# Side-chain replacements in a minibinder against RuvC

Target, the bacterial crossover junction endodeoxyribonuclease RuvC: MVIIGIDPGLNKLGFGLIKKDGKDFEVLDYGVIRPPSRYSFQNKLGYLHNELKKIFEKFNPEITVIEEIYVGKNLKVALKVGQVIGIAIGISFEKNTKIFLISPREVKKNIVGKGGATKEQVKFMVEKLLNIKDIKNFDESDGLAIALSYLYLEKNDLLHIR

Starting minibinder, 67 residues: RRRRRRINIDLMSSMIDKAKEAAEKVFEKMMKKNGKSSSSREEIVDKAWEPAVKVLFAEYQEFLDAQ

Co-folded model of the target and the binder:
Amino acid sequence: MVIIGIDPGLNKLGFGLIKKDGKDFEVLDYGVIRPPSRYSFQNKLGYLHNELKKIFEKFNPEITVIEEIYVGKNLKVALKVGQVIGIAIGISFEKNTKIFLISPREVKKNIVGKGGATKEQVKFMVEKLLNIKDIKNFDESDGLAIALSYLYLEKNDLLHIR
Amino acid sequence: RRRRRRINIDLMSSMIDKAKEAAEKVFEKMMKKNGKSSSSREEIVDKAWEPAVKVLFAEYQEFLDAQ
């Protein structure tokens, strides 16, 4: 069972791909989709759509886990990220994947054990749990953390509470 | 060499739970030793988290390397 975790963002979309096999899992890939900075808003969305679709075609995930937007201080950013989430949902339905939305606080609670965790703490846990050294940025570690949160919730029979 | 290691889901879940428990134990010791602090509970847990979890995962890493 292939699971993709998506950390949505207009300028940086992080992803993590894991394969569950019985009681074990392995990391298939992880990375960041980064539209050229010179692209317009619409062209950045198109770039994200095309690159994410290629990832879905390559790995054929059965489960898509998407981090929800936290509406913080910048409403304009939140609205733009919401459109990226819409792209991820659309591709997921087109590929007949099962879609789960998860909050940033829940990801941190599942991976670090506290909802107020820092990105450094999340990256540390992801690196140690996966035995990966030197994940290069927080977008990659967040993408993996989102996918691992699904496994944690499934293992603990917590998927139904959401 | 070890980039595609298969990882046990029960072990992963257990390590997450142990990391939380270890950080909370360190927080409790800090509160008993120092009494009331000017820092909030969440700040104290956050400061205690990294040292406690680093020790836990150092032991775990040695276990993995010995196999």

The site had two adjoining parts. The binder's N-terminal loop and the start of helix 1 lay against a target hairpin spanning Lys20 to Val27. Both binder helices covered a largely hydrophobic target surface formed by Ile111, Val112, Phe124, Met125, Leu129 and Tyr152, with lysines around its rim. The structures and binding effects described here, however plausible, were predicted rather than measured. Each step modified the incumbent, the best design up to that point.

Step 1. Ile7Trp, in the binder's N-terminal loop, was predicted to be damaging. Tryptophan kept the backbone hydrogen bond to target Phe25 and the packing against Phe25 and Leu130, and also reached Asn131. However, binder Arg6 lost its salt bridge to target Glu26, suggesting that the bulky indole disturbed the loop. The starting design remained the incumbent.

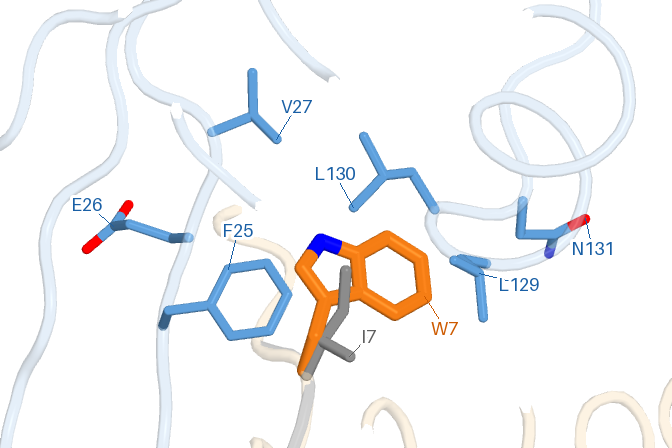
Ile7Trp, with the old side chain gray, the new one orange, and target residues including Phe25, Leu130 and Asn131 blue. Only one of the repeated predictions is pictured each time, with dashes for its possible hydrogen bonds; the text counts only contacts that most of the models share.

Step 2. Ile16Gln, in helix 1, was predicted to be severely damaging and was dropped. Isoleucine had nestled among target Ile111, Leu129 and Tyr152, whereas the variant could not be placed reliably. A polar amide probably suited this hydrophobic patch poorly.

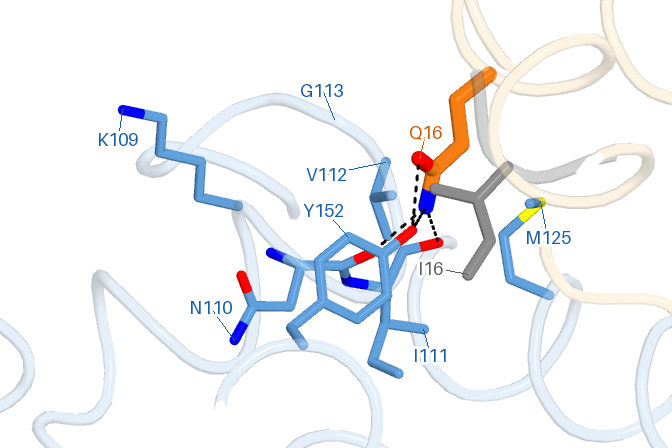
Ile16Gln near target Ile111, Met125 and Tyr152.

Step 3. Together, Ile16Trp and Tyr60Met were predicted to be severely damaging, and neither was kept. No dependable complex emerged. Binder Tyr60, in helix 2, had only grazed target Lys128, so crowding by tryptophan at position 16 seemed the likelier cause, although the effects were not separated.

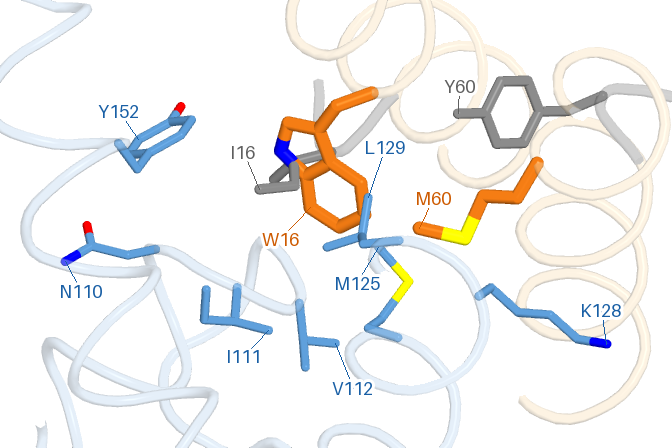
Ile16Trp and Tyr60Met overlaid on the earlier pose, with target Ile111, Lys128, Leu129 and Tyr152.

Step 4. Ile9Val in helix 1 and Asp46Asn in helix 2 were predicted to be tolerated, leaving the incumbent in place. The smaller valine kept the backbone hydrogen bond to target Lys23 but lost packing against Lys20, Asp24 and Leu151. Asparagine exchanged a salt bridge to target Lys114 for a hydrogen bond. A new salt bridge from binder Asp10 to target Lys23 may have offset these losses.

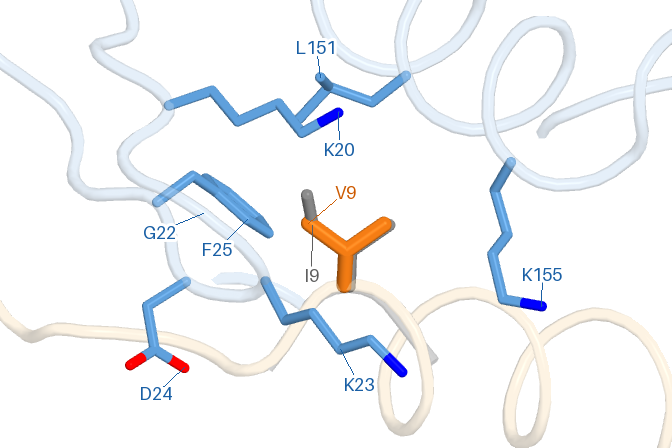
Ile9Val among target Lys20, Lys23, Phe25 and Leu151.

Step 5. The helix 2 replacements Trp49Gln and Phe57Leu were predicted to be severely damaging and were discarded. Trp49 had spanned target Val112, Lys114, Gln121, Phe124 and Met125, while Phe57 had covered target Met125, Lys128 and Leu129. Without these rings the binding mode became uncertain, plausibly because so much hydrophobic surface was gone.

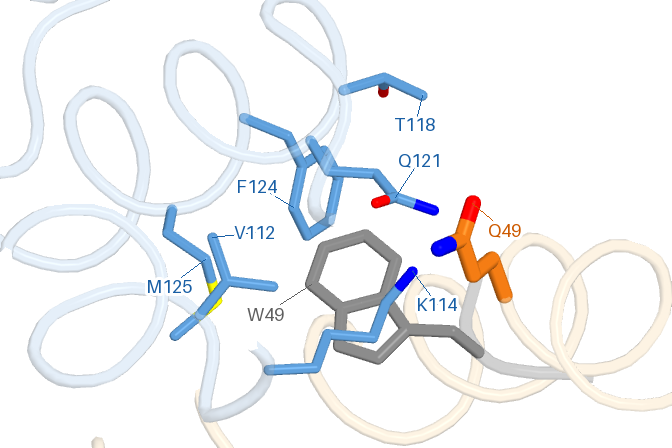
Trp49Gln overlaid on the earlier pose, with target Val112, Phe124 and Met125.

Step 6. Asn8Trp, in the N-terminal loop, was predicted to be severely damaging, so asparagine stayed. It had hydrogen-bonded to target Asp24, and the variant had no trustworthy placement. Either the lost bond or the added bulk could have unsettled the loop.

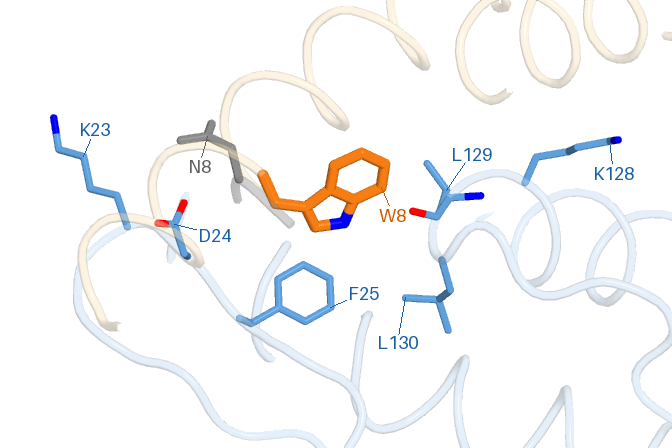
Asn8Trp overlaid on the earlier pose, with target Lys23, Asp24 and Phe25.

Step 7. Ile7Phe with Ser13Val was predicted to be advantageous, and this variant became the incumbent. Phenylalanine preserved the contacts with target Phe25 and Leu130. In helix 1, valine gave up serine's hydrogen bond to target Asn156 and packed against Lys155 as well as Tyr152, while binder Ile9 and Asp10 stopped packing against that lysine. A better nonpolar fit was a reasonable explanation, but neither replacement could be credited alone.

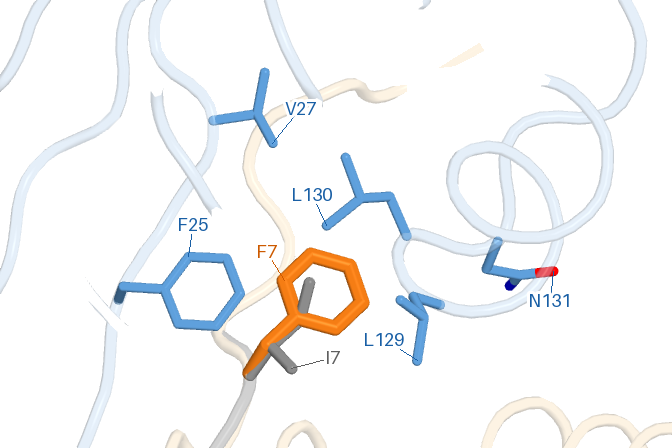
Ile7Phe beside target Phe25, Val27 and Leu130.

Step 8. Ile16Leu plus Leu64Phe was predicted to be damaging and was set aside. Leu16 met the same target residues as isoleucine, though its different branching may have fitted less well. Near the end of helix 2, Phe64 lost leucine's packing against target Asn131 and only brushed Leu129. Either change could have been responsible.

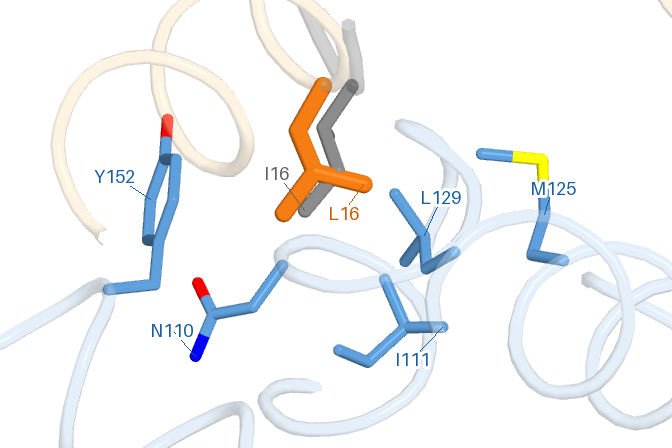
Ile16Leu among target Ile111, Leu129 and Tyr152.

Step 9. On its own, Ile9Val was predicted to be tolerated, without displacing the incumbent. Valine lost packing against target Lys20 and Asp24 but held the backbone bond to Lys23, which again gained a salt bridge from binder Asp10.

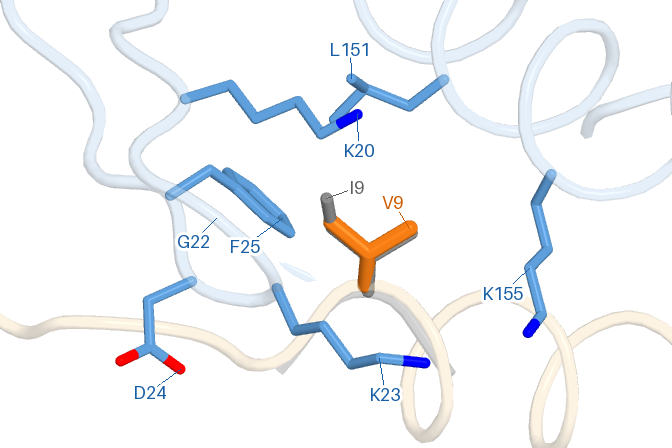
Ile9Val beside target Lys23, Asp24 and Phe25.

Step 10. Combining Trp49Asp with Tyr60Phe was predicted to be severely damaging, and the incumbent stood. No reliable bound arrangement was found. Aspartate put a charge where the indole had covered target Val112, Phe124 and Met125, probably the larger cost, while phenylalanine lacked the hydroxyl available for Tyr60's hydrogen bond to the target Leu129 backbone.

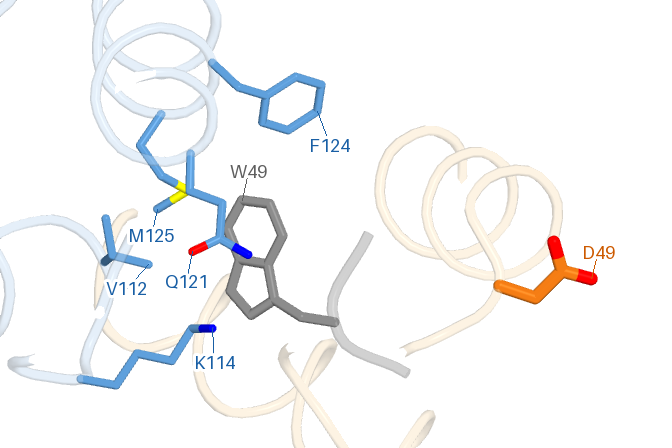
Trp49Asp overlaid on the earlier pose, with target Val112, Phe124 and Met125.

Step 11. Met12Val and Asp46Tyr were jointly predicted to be advantageous, and both were carried forward. In helix 1, valine still touched target Phe25 and Leu129 but no longer Leu148. Tyrosine traded the salt bridge to target Lys114 for packing against Lys114, Ala117 and Gln121, and binder Asp17 and Ala19 gained packing against target Tyr152 and Met125, respectively. Helix 1 may have settled closer, though each replacement's share was unresolved.

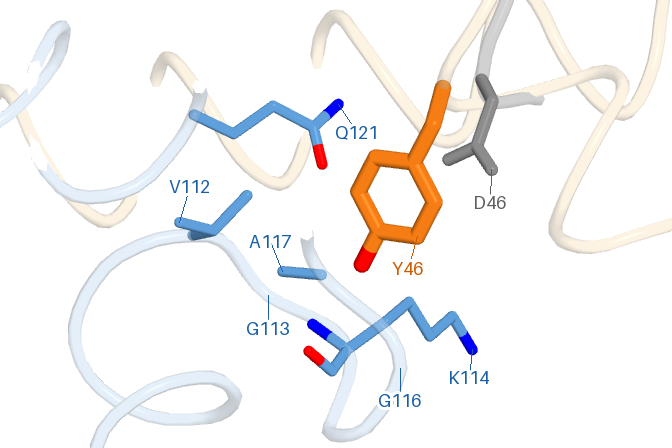
Asp46Tyr near target Lys114, Ala117 and Gln121.

Step 12. Val45Asp, in the loop before helix 2, was predicted to be advantageous and entered the incumbent. Valine had made no consistent target contact, and aspartate scarcely reached target Gln121. The benefit therefore seemed indirect, perhaps from a reshaped loop: the backbones of binder Glu42 and Ile44 gained hydrogen bonds to target Gly116 and Gln121, respectively. Farther away, binder Asp65 bonded to target Asn131, while binder Val12 lost its packing against target Leu129.

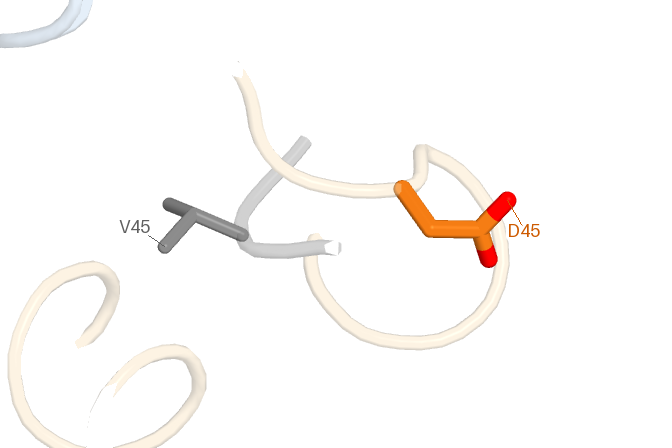
Val45Asp, with the old binder overlaid on the new pose and no target residue near enough to draw.

Step 13. Applied to this incumbent, Ile9Val was predicted to be tolerated but was not adopted. Valine reproduced isoleucine's contacts with target Lys20, Lys23, Asp24 and Phe25, suggesting that the extra carbon added little.

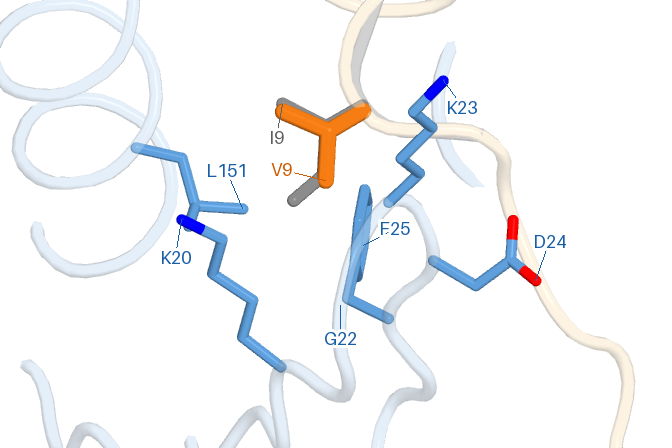
Ile9Val with target Lys20, Lys23, Asp24 and Phe25.

Step 14. Pairing Ile9Val with Trp49Phe was predicted to be damaging, and the pair was dropped. Both positions kept their partners, but binder Glu42 lost its salt bridge to target Arg105 and its backbone bond to Gly116, and binder Arg6 parted from target Asp24. Since Ile9Val alone had been neutral, the smaller ring at position 49 was the likely cause, perhaps giving the neighboring loop less support.

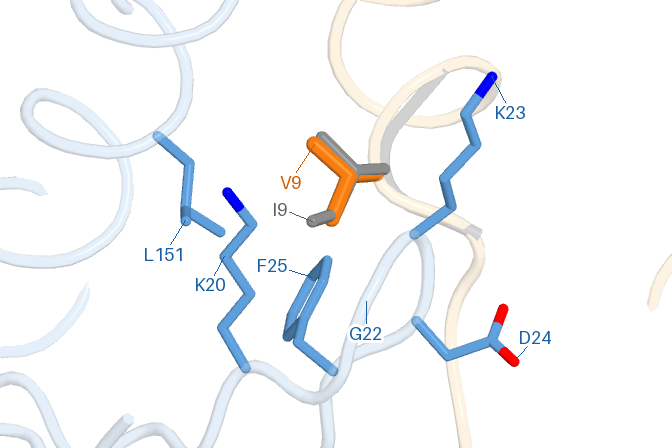
Ile9Val near target Lys23, Phe25 and Leu151.

Step 15. Trp49Phe with Phe57Leu was predicted to be damaging, leaving the incumbent unchanged. Binder Glu42 again lost both links, and binder Glu24 lost its salt bridge to target Lys114. Leu57 kept target Lys128 but exchanged Met125 and Leu129 for Phe124. Whether that added to the cost of Phe49 was unclear.

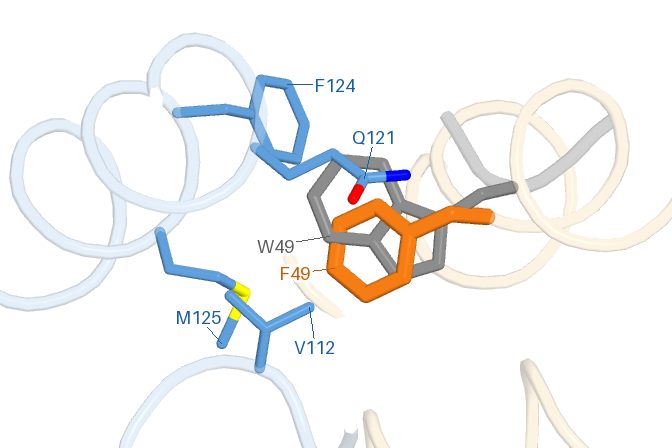
Trp49Phe against target Val112, Gln121, Phe124 and Met125.

Step 16. In helix 1, Glu24Asp and Phe27Leu were predicted to be tolerated, though they were not retained. The shorter acid still formed a salt bridge to target Lys114, which either side chain at position 27 merely skimmed. Side-chain length apparently mattered little at this edge.

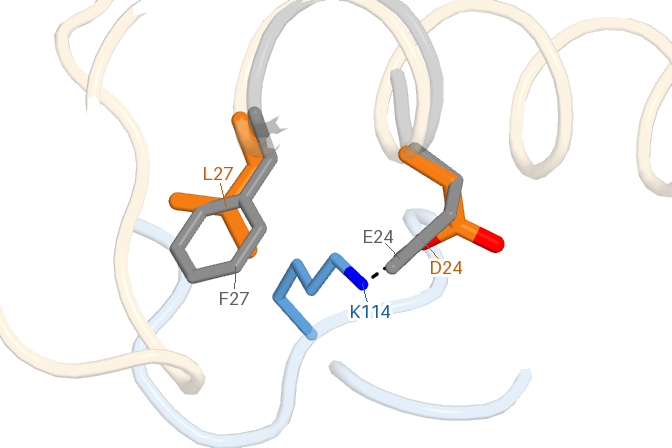
Glu24Asp and Phe27Leu beside target Lys114.

Step 17. Arg5Ser, in the N-terminal loop, and Phe57Leu were together predicted to be damaging and were discarded. Position 5 made only glancing contacts before and after. Leu57 again left target Leu129 for Phe124, and binder Ala19, Lys20 and Glu24 lost contacts with target Met125, Tyr152 and Lys114, respectively. Removing the ring may have shifted the helices, although an effect of the lost arginine could not be excluded.

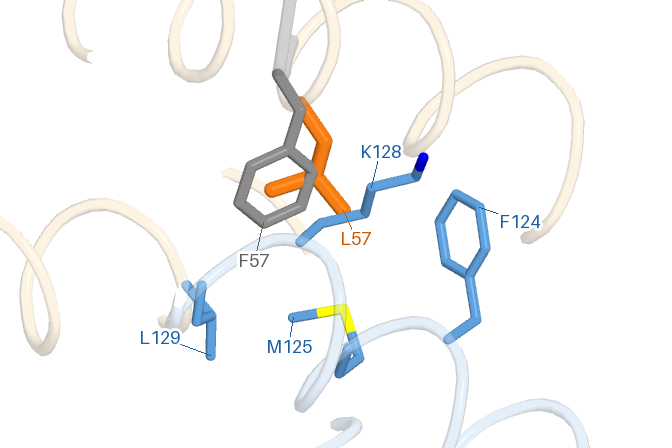
Phe57Leu among target Phe124, Met125, Lys128 and Leu129.

The best design was the incumbent from step 12, carrying Ile7Phe, Met12Val, Ser13Val, Val45Asp and Asp46Tyr. It was predicted to be far better than the starting design, with a confidently modelled interface.

Final sequence: RRRRRRFNIDLVVSMIDKAKEAAEKVFEKMMKKNGKSSSSREEIDYKAWEPAVKVLFAEYQEFLDAQ

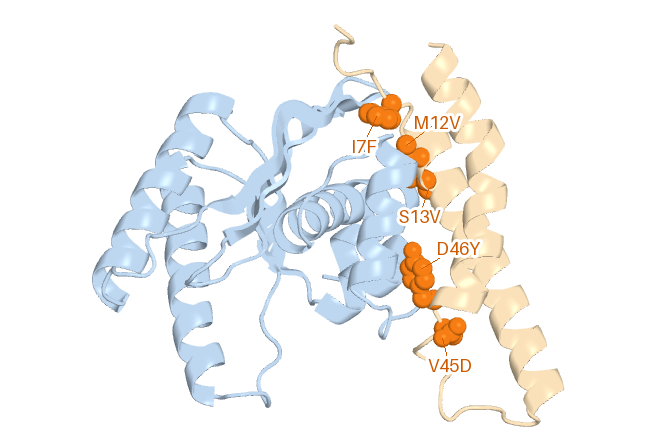
The whole final complex, with the target pale blue, the binder pale orange and side chains that differ from the start as orange spheres.

Against this target, the predictions favored a hydrophobic binder core: Ile16 against target Ile111, Leu129 and Tyr152; Trp49 across target Val112, Phe124 and Met125; and probably Phe57 over target Leu129, although it was never replaced alone. At the target hairpin they favored backbone hydrogen bonds from binder positions 7 and 9, with Asn8 between them and either isoleucine or valine at 9. Binder Phe7 with Val13, and Val12 with Tyr46, were favored as pairs. At the rim, the preferred design had Asp45 in a loop whose backbone bonded to the target, and either acid served at binder position 24. The predictions argued against tryptophan at 7 or 8 and a polar residue at 16, and, on the evidence of paired replacements, against extra bulk at 16 or a smaller or polar side chain at 49.